The target is CasB from Parasutterella, a protein of the CRISPR Cascade complex; the sequence used here may represent a single domain.

Target sequence: MSFIRGTEYANKLNSWHNNLEEDRQQRASLRRCSSLLDVYTSSGFRDLLFKLKPLWEGKAAWRFTALAIIAGVVSHVSENDPTLSFAERMAQKNGGAPVMSELRFRRLLAVRTEEGLFRELRRAVKLADGRLNIVSLADDVFRWCADNQMLAFNKGQDIRPTDLIQVRWSLDYYGASDDNNQE

The site is largely helical. It presents nonpolar surface through Leu36, Leu37, Tyr40, Leu49, Phe50, Trp56, Ala61 and Phe64, interspersed with the polar Thr41, Ser43 and Thr65 and the charged Arg46, Lys53 and Glu57. A 73-residue minibinder meets this surface with its second and third helices.

Starting design: MGWREEVDRVIEQAKKDTPDMSDDEMDREGRRLMFKALDKYRGLSPEERLKLAHDFSFKMMQYISEQHDRKNR

A model of the two together, with the target as the first chain:
Amino acid sequence: MSFIRGTEYANKLNSWHNNLEEDRQQRASLRRCSSLLDVYTSSGFRDLLFKLKPLWEGKAAWRFTALAIIAGVVSHVSENDPTLSFAERMAQKNGGAPVMSELRFRRLLAVRTEEGLFRELRRAVKLADGRLNIVSLADDVFRWCADNQMLAFNKGQDIRPTDLIQVRWSLDYYGASDDNNQE
Amino acid sequence: MGWREEVDRVIEQAKKDTPDMSDDEMDREGRRLMFKALDKYRGLSPEERLKLAHDFSFKMMQYISEQHDRKNR
């Protein structure tokens, strides 16, 4: 299930990011956020919420958290590059080493909290030199938060194992690593 | 009174106090009130502080969004 990719919200998210790149004060405020508490108090977060109302308004609170993570993390993206998924980008090799090392990738897979996800994704953007697929990343954050809510509430009884974001990330990361053996 | 009840009380009072404010003014007032609540409950764990901030922000932003829609209807 896609929350953003392939929907009208992909263009709205990109528009928000374009506006953020032109509003240095809002961008700096979001980039300074080191916790989700900081994001909740940021004016740049409100603008994202208004552009994406149907994703969170009147709906489950985890969607609000997902958008907070997106706002803070995506504020660090300087170049939207839609050619690869988030995890494929993490596996991309320039000069023999992936953007995100396998050790760091496994740390990302082990994250169990929204704060941990926020921290590790901000690091991922920095490792990628600010170049990421914004729509892919945001959709993955929504999926992570949805999975995390379902695991906590239902202890995972209603989730098919192949639908977990960690499985999708692993398939993309390790599949891209094999395909990205530089020819 | 636990912090969840305090958040609800503060949000309901804010709805009475802010009907003529702009979106920016309501957002600033909401942030001020949230930090005031965090200060009142400064003994909370980092996890509970985050839950307070989340619950407050979610409820406040729903209100701000509703007011925004009414003004631009």
């Amino acid at each position: 299930m896609s929350f953003i990719r392939g929907t009208e919200y992909a263009n709205k998210l990109n528009s928000w990011h374009n506006n953020l790149e032109e509003d240095r004060q809002q961008r700096a405020s979001l980039r300074r956020c080191s916790s989700l508490l900081d994001v909740y108090t940021s004016s740049g977060f409100r603008d994202l919420l208004f552009k994406l109302k149907p994703l969170w308004e009147g709906k489950a609170a985890w969607r609000f958290t997902a958008l907070a993570i997106i706002a803070g993390v995506v504020s660090h993206v300087s170049e939207n590059d839609p050619t690869l998924s988030f995890a494929e980008r993490m596996a991309q090799k320039n000069g023999g080493a992936p953007v995100m090392s396998e050790l760091r990738f496994r740390r990302l897979l082990a994250v169990r909290t929204e704060e941990g996800l926020f921290r590790e994704l901000r690091r991922a953007v920095k490792l990628a030199d600010g170049r990421l697929n914004i729509v892919s990343l945001a959709d993955d954050v929504f999926r992570w938060c949805a999975d995390n809510q379902m695991l906590a509430f239902n202890k995972g009884q209603d989730i098919r194992p192949t639908d977990l974001i960690q499985v999708r990330w692993s398939l993309d990361y390790y599949g891209a690593s094999d395909d990205n053996n530089q020819e | 009174m636990g912090w969840r009840e305090e958040v609800d009380r503060v949000i309901e009072q804010a709805k009475k106090d802010t009907p003529d404010m702009s979106d920016d003014e309501m957002d600033r007032e909401g942030r001020r009130l949230m930090f005031k609540a965090l200060d009142k409950y400064r003994g909370l764990s980092p996890e509970e502080r985050l839950k307070l901030a989340h619950d407050f922000s979610f409820k406040m932003m729903q209100y701000i969004s509703e007011q925004h829609d009414r003004k631009n209807r």

All structures and outcomes below are computed predictions, and no binding has been measured. Each round mutates the working design, meaning the best so far, and is judged against it.

## Round 1: S57L

The binder is changed by S57L, and what follows is a large predicted impairment of binding. Ser57, in helix 3, lies against the target's Tyr40 and Phe64. Leucine keeps these partners, but binder Ala53 and Ser65 part from target Leu37 and Trp56, respectively. The larger side chain may wedge the surfaces apart, and serine is retained.

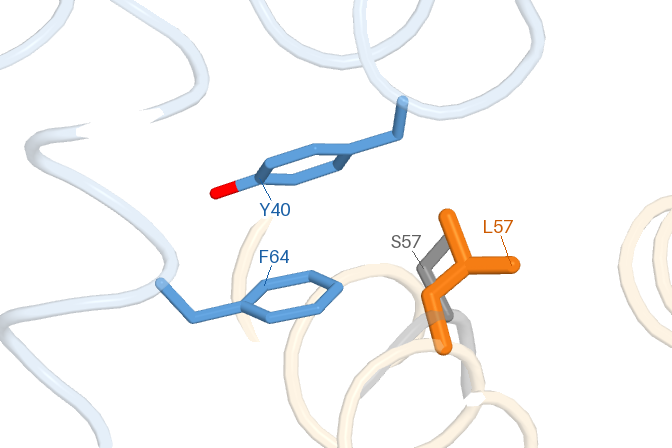
S57L, with the old side chain in gray, the new one in orange, and target Tyr40 and Phe64 in blue. Here and below, any dashes link polar atoms that lie close in one sampled model; the text goes by what most predictions agree on, which may be fewer bonds.

## Round 2: D24W/L50W

With D24W/L50W applied, binding is predicted to be sharply reduced. In helix 2, Trp24 forfeits the aspartate's salt bridge to target Arg46. In helix 3, Trp50 exchanges the leucine's contacts with target Leu37 and Tyr40 for the more polar Thr65 and Glu114. Either change could be responsible, and both are discarded.

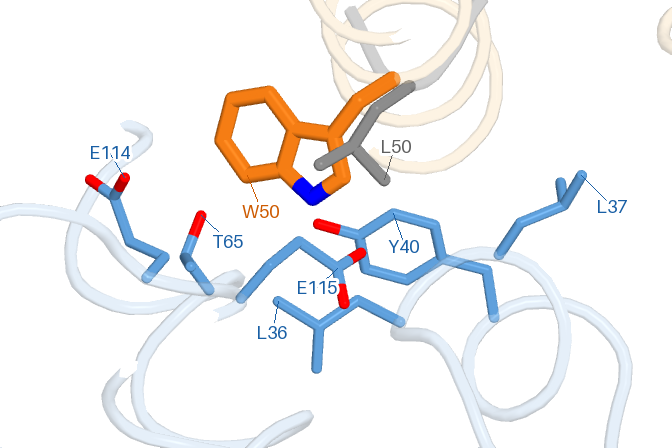
L50W among target Leu36, Leu37, Tyr40, Thr65, Glu114 and Glu115.

## Round 3: F58M

The F58M mutant is expected to bind more avidly than the working design. Methionine covers the same target residues, Ala61 and Phe64, from helix 3. Elsewhere, binder Arg31, Ala53 and Gln62 reach target Ser43, Tyr40 and Glu57, respectively, although some packing against target Leu37 and Trp56 disappears. Replacing a rigid ring with a flexible chain may let the helices settle more comfortably. F58M is carried forward.

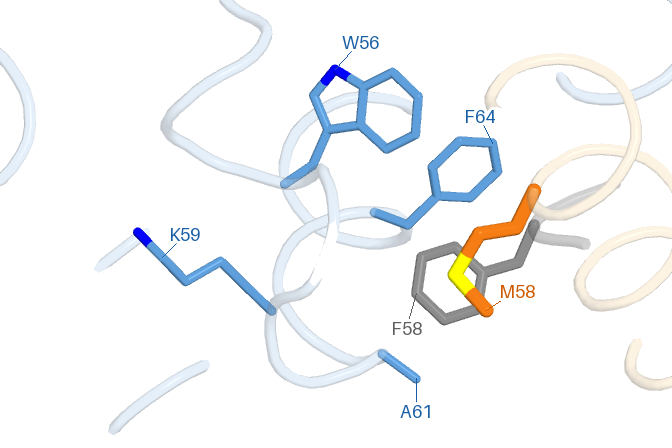
F58M beside target Trp56, Lys59, Ala61 and Phe64.

## Round 4: D23P

Swap in D23P and the binder ends up weaker in the prediction. The backbone of Asp23, in helix 2, hydrogen-bonds to target Arg46, whereas proline loses that bond and only grazes target Phe50. Its ring plausibly constrains the backbone in an unsuitable geometry. The mutation is dropped.

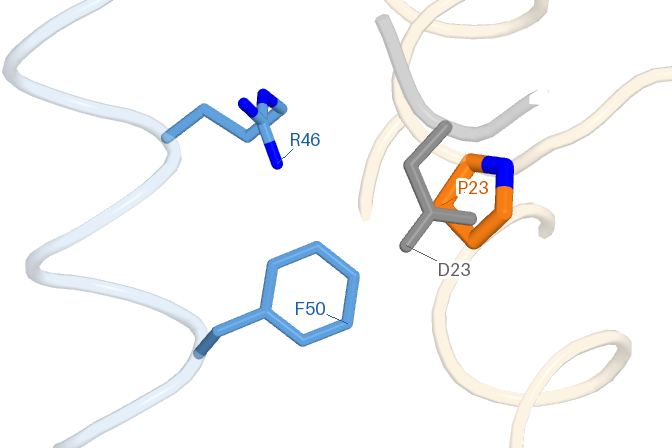
D23P near target Arg46 and Phe50.

## Round 5: M34N/D69V

What M34N/D69V does to predicted binding is reduce it greatly. Asparagine shortens and polarizes a helix 2 side chain that rests on target Thr41, while valine removes the helix 3 charge that pairs with target Lys53. The mutant cannot be placed reliably on the target, so its contacts offer no explanation. Neither mutation is kept.

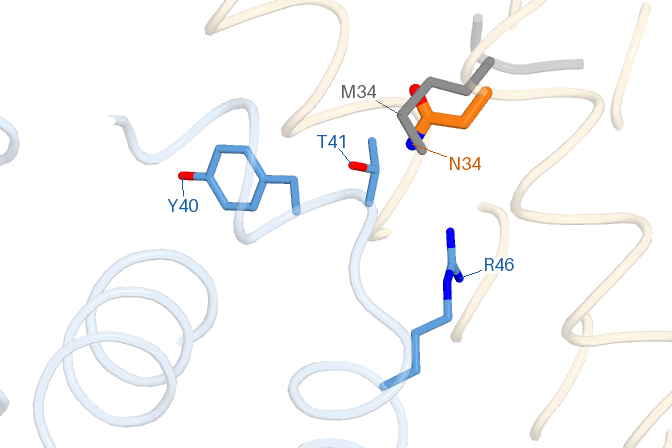
M34N with target Tyr40, Thr41 and Arg46.

## Round 6: D23L/H54K

The binder is changed by D23L/H54K, and the computed result is enhanced binding. Unlike proline, Leu23 preserves the backbone hydrogen bond to target Arg46. In helix 3, Lys54 reproduces the histidine's packing against target Tyr40 and Ala61 and its hydrogen bonds to Thr65 and the Ala61 backbone, though it no longer meets Phe64.

Further along, target Glu57 gains a hydrogen bond from binder Gln62 and is relieved of the nearby negative charge of binder Glu66. These shifts may underlie the gain, which cannot be assigned to either mutation alone. Both join F58M in the working design.

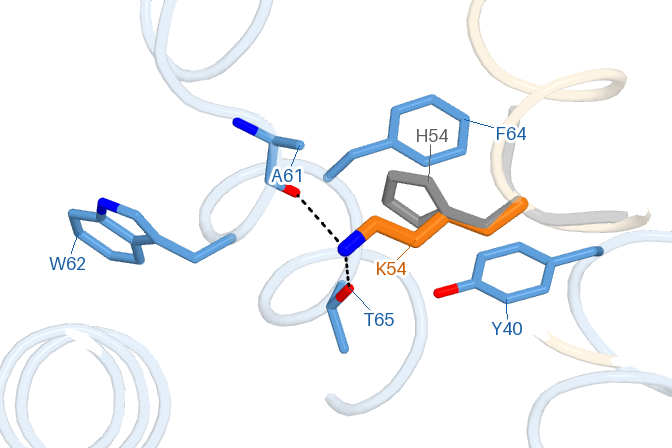
H54K among target Tyr40, Ala61, Trp62, Phe64 and Thr65.

## Round 7: L38K

With L38K applied, modelled binding is severely reduced. Leu38, in helix 2, makes a hydrophobic contact with target Leu37, and the lysine variant yields no dependable arrangement of the complex. The cost of burying a charge against leucine is a possible cause, and Leu38 stays.

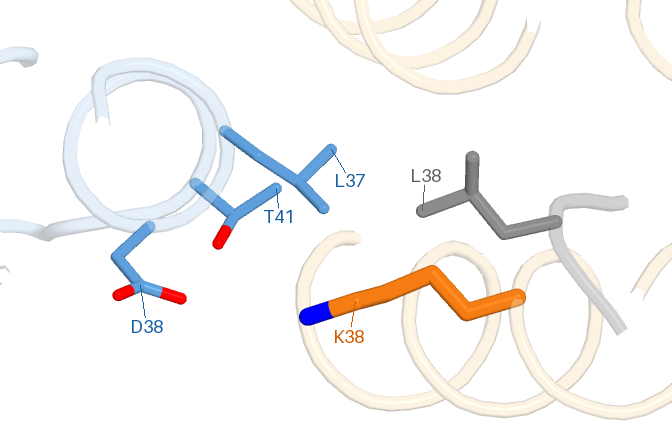
L38K near target Leu37, Asp38 and Thr41.

## Round 8: S65F/D69H

The S65F/D69H mutant is expected to bind far less avidly than the working design. In helix 3, Phe65 spreads over target Leu49, Phe50, Lys53 and Trp56 but sacrifices the serine's hydrogen bonds to Lys53 and Glu57. His69 loses the salt bridge to target Lys53, and binder Gln62 disengages from Glu57. Added packing apparently cannot replace this polar network, and the pair is rejected.

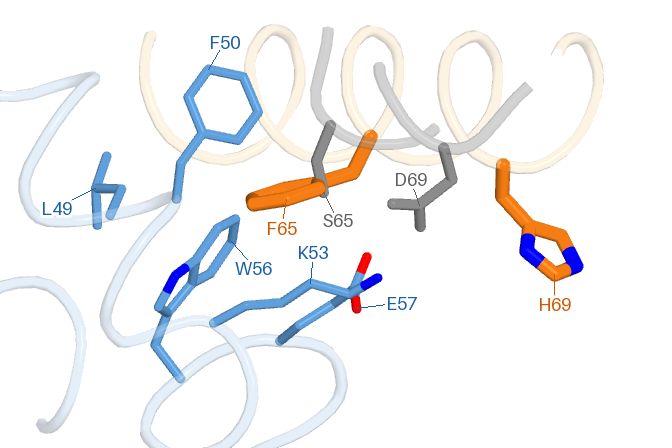
S65F/D69H facing target Leu49, Phe50, Lys53, Trp56 and Glu57.

## Round 9: E66R

Swap in E66R and predicted binding ends up much like that of the working design. Glu66, in helix 3, has no persistent target partner. Arginine complements the charge of target Glu57 but only brushes it, while binder Gln62 loses its hydrogen bond there. The position seems peripheral, and glutamate remains.

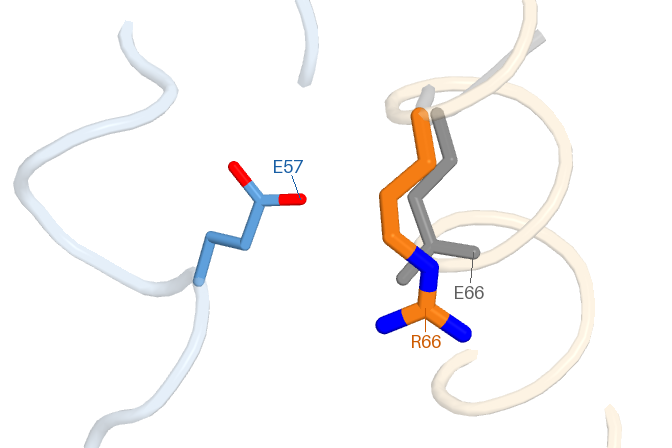
E66R near target Glu57.

## Round 10: F35L/M61I

The computed effect of F35L/M61I is to weaken binding substantially. In helix 2, Leu35 scarcely reaches target Thr41, on which the phenylalanine rests. In helix 3, Ile61 keeps the methionine's contacts with target Arg46 and Leu49 and adds Phe50, Trp56 and Phe64, yet binder Ser65 loses its hydrogen bond to target Glu57. Leucine's shorter reach or isoleucine's branching could be at fault; neither is adopted.

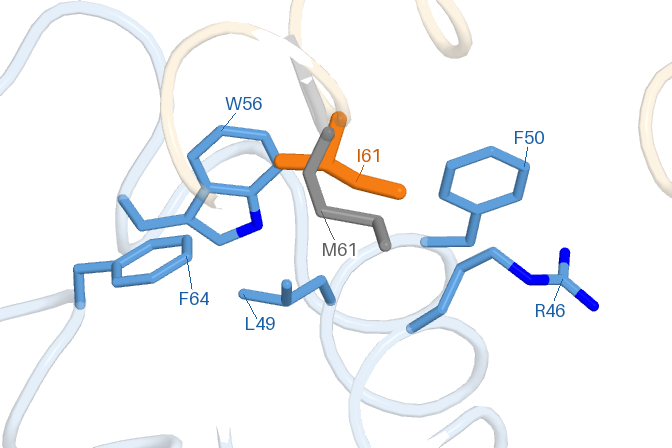
M61I among target Arg46, Leu49, Phe50, Trp56 and Phe64.

## Round 11: I64Y

The binder is changed by I64Y, and a predicted impairment follows. Ile64, in helix 3, sits against target Phe50, which tyrosine hardly touches. Binder Leu23 and Met61 pick up contact with that ring, apparently without compensating. The long, polar-tipped aromatic probably fits less well than compact isoleucine, which is retained.

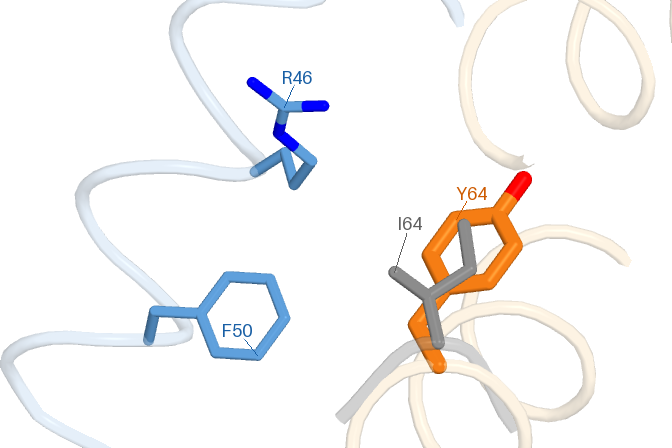
I64Y beside target Arg46 and Phe50.

## Round 12: M61F

With M61F applied, binding is predicted to be roughly maintained. Like methionine, phenylalanine lies against target Arg46 and Leu49. Binder Ser57 gains a hydrogen bond to the backbone of target Tyr40, while binder Arg31 leaves target Thr41. The position appears to accommodate a ring without benefiting, so Met61 stays.

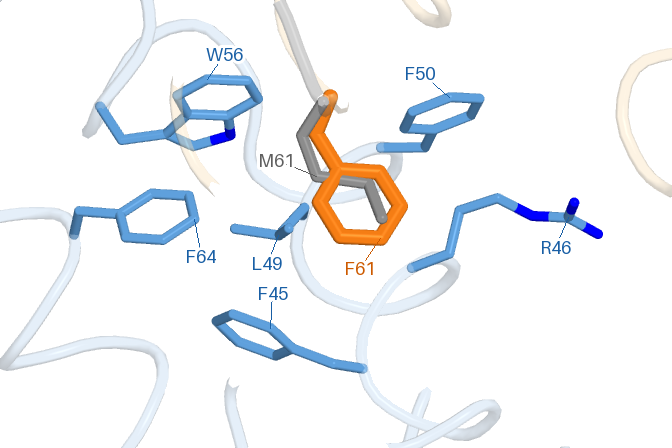
M61F among target Phe45, Arg46, Leu49, Phe50, Trp56 and Phe64.

## Round 13: N72E

The N72E mutant is expected to bind about as well as the working design. At this position near the end of helix 3, neither asparagine nor glutamate engages the target consistently, which probably explains why the added charge matters little. The working design is unchanged.

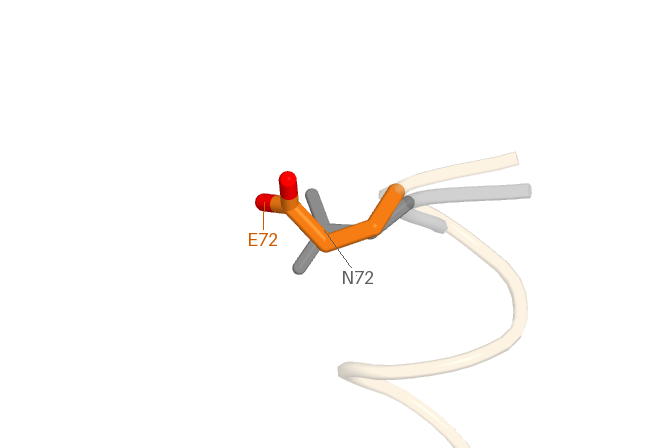
N72E, with no target residue close enough to be drawn.

## Round 14: R31V

Swap in R31V and the result is a weaker predicted binder. From helix 2, Arg31 spans target Thr41 and Ser43, but valine reaches only Thr41. The hydrogen bonds linking binder Leu23 to target Arg46 and binder Lys54 to target Ala61 also disappear. Arginine's length may help steady the wider interface, and it is kept.

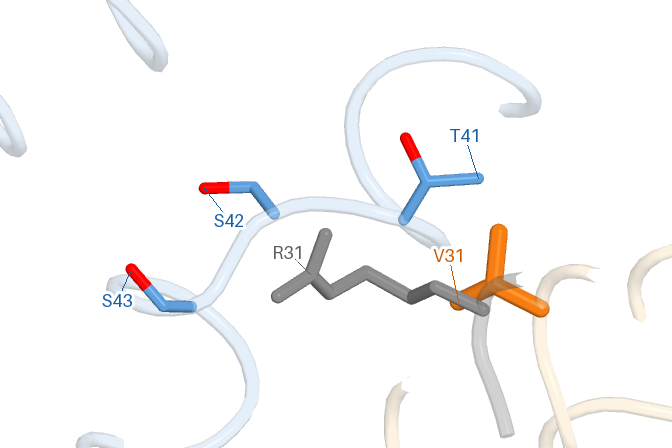
R31V beside target Thr41, Ser42 and Ser43.

## Round 15: D24Q/F35K

What D24Q/F35K does to modelled binding is reduce it. Neutral Gln24 cannot form the salt bridge to target Arg46, which also loses its hydrogen bond with the binder's Leu23 backbone. Lys35 still meets target Thr41, though it replaces a nonpolar ring with a charged chain. The lost ion pair is a plausible cause, as in round 2, but neither round isolates it. Both mutations are dropped.

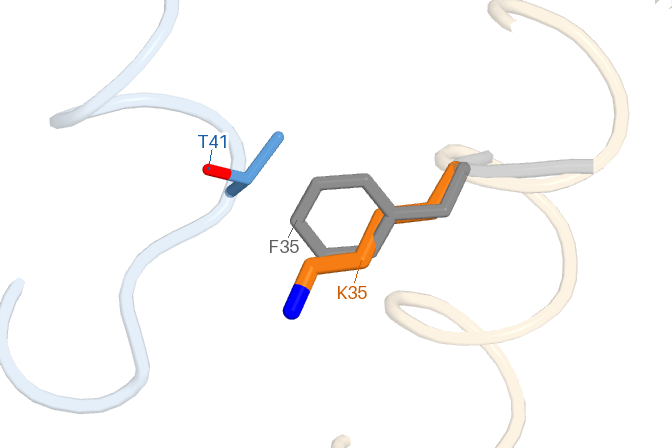
F35K beside target Thr41.

## Round 16: A53V/I64L

The binder is changed by A53V/I64L, and a large impairment is predicted. In helix 3, Val53 adds target Leu37 to the alanine's contact with Tyr40, and Leu64 still meets target Phe50. The losses lie elsewhere: binder Arg31 leaves target Ser43, binder Leu38 leaves target Leu37, and binder Lys54 loses its hydrogen bond to target Ala61. Extra bulk at 53 or altered shape at 64 may displace the helices. Neither mutation is retained.

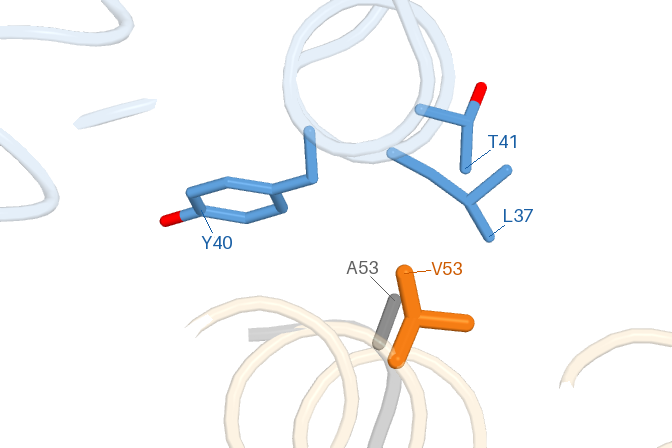
A53V near target Leu37, Tyr40 and Thr41.

## Round 17: A53D

With A53D applied, computed binding is greatly reduced. Aspartate trades the alanine's contact with target Tyr40 for Leu37, bringing a carboxylate to nonpolar surface. Binder Lys54 gains a salt bridge to target Glu114, but helix 2 loses contacts with target Arg46 and Ser43. Together with round 16, this suggests that position 53 suits a small, uncharged residue. Alanine stays.

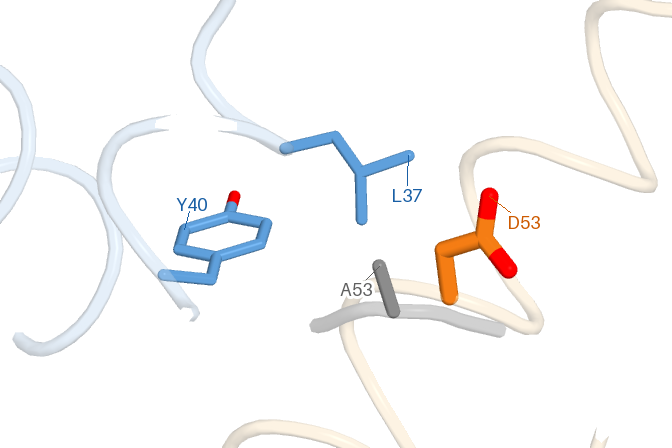
A53D beside target Leu37 and Tyr40.

## Round 18: K54V

The K54V mutant is expected to bind less avidly than the working design. Valine still touches target Tyr40 but cannot supply the lysine's hydrogen bonds to target Thr65 and the Ala61 backbone, and the contacts of helix 2 rearrange. Since histidine also makes those bonds, reach and a polar end probably matter here. Lysine is retained.

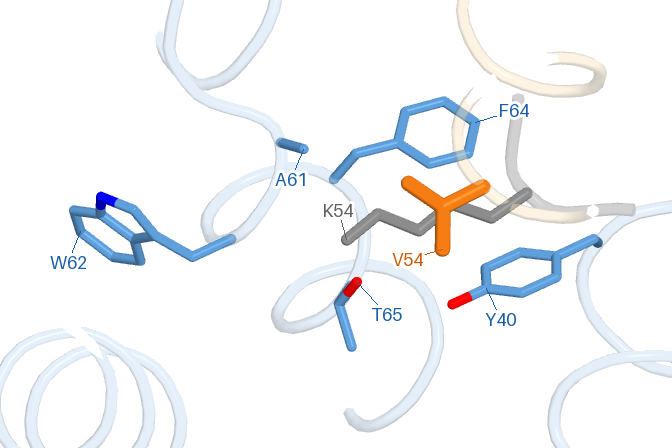
K54V among target Tyr40, Ala61, Trp62, Phe64 and Thr65.

## The resulting design

The best design overall is D23L/H54K/F58M, which has a confidently modelled interface and is predicted to bind better than the starting design.

Final design: MGWREEVDRVIEQAKKDTPDMSLDEMDREGRRLMFKALDKYRGLSPEERLKLAKDFSMKMMQYISEQHDRKNR

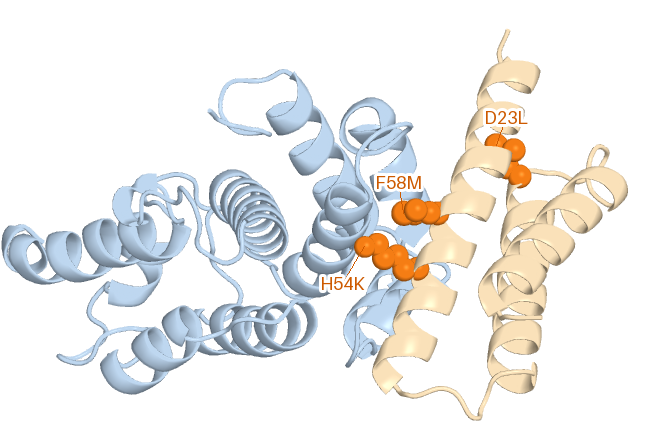
The whole final complex, with the target in pale blue, the binder in pale orange and the D23L/H54K/F58M side chains as orange spheres.

The predictions favor a binder whose third helix lies close against the target's Tyr40, Ala61 and Phe64. On the binder, this means small residues at 53 and 57, a hydrogen-bond donor with reach at 54, and flexible methionine at 58. Binder Leu50 and Ile64 cover nonpolar surface on either side, while position 61 accepts methionine or phenylalanine. Binder Gln62, Ser65 and Asp69 supply polar partners for target Lys53 and Glu57.

In helix 2, the favored arrangement surrounds target Arg46 with binder Asp24, Asp27 and a backbone hydrogen bond from position 23. The binder's long Arg31 and hydrophobic Met34, Phe35 and Leu38 cover the region of target Leu37, Thr41 and Ser43. The preferences at binder positions 24, 34, 35, 50, 65 and 69 rest on paired mutations, and those at 27 and 62 on contacts alone.

The predictions disfavor proline at binder position 23, lysine at 38, aspartate at 53, added bulk at 57 or 64, and short side chains at 31 or 54. They also argue against giving up salt bridges and hydrogen bonds for extra hydrophobic contact.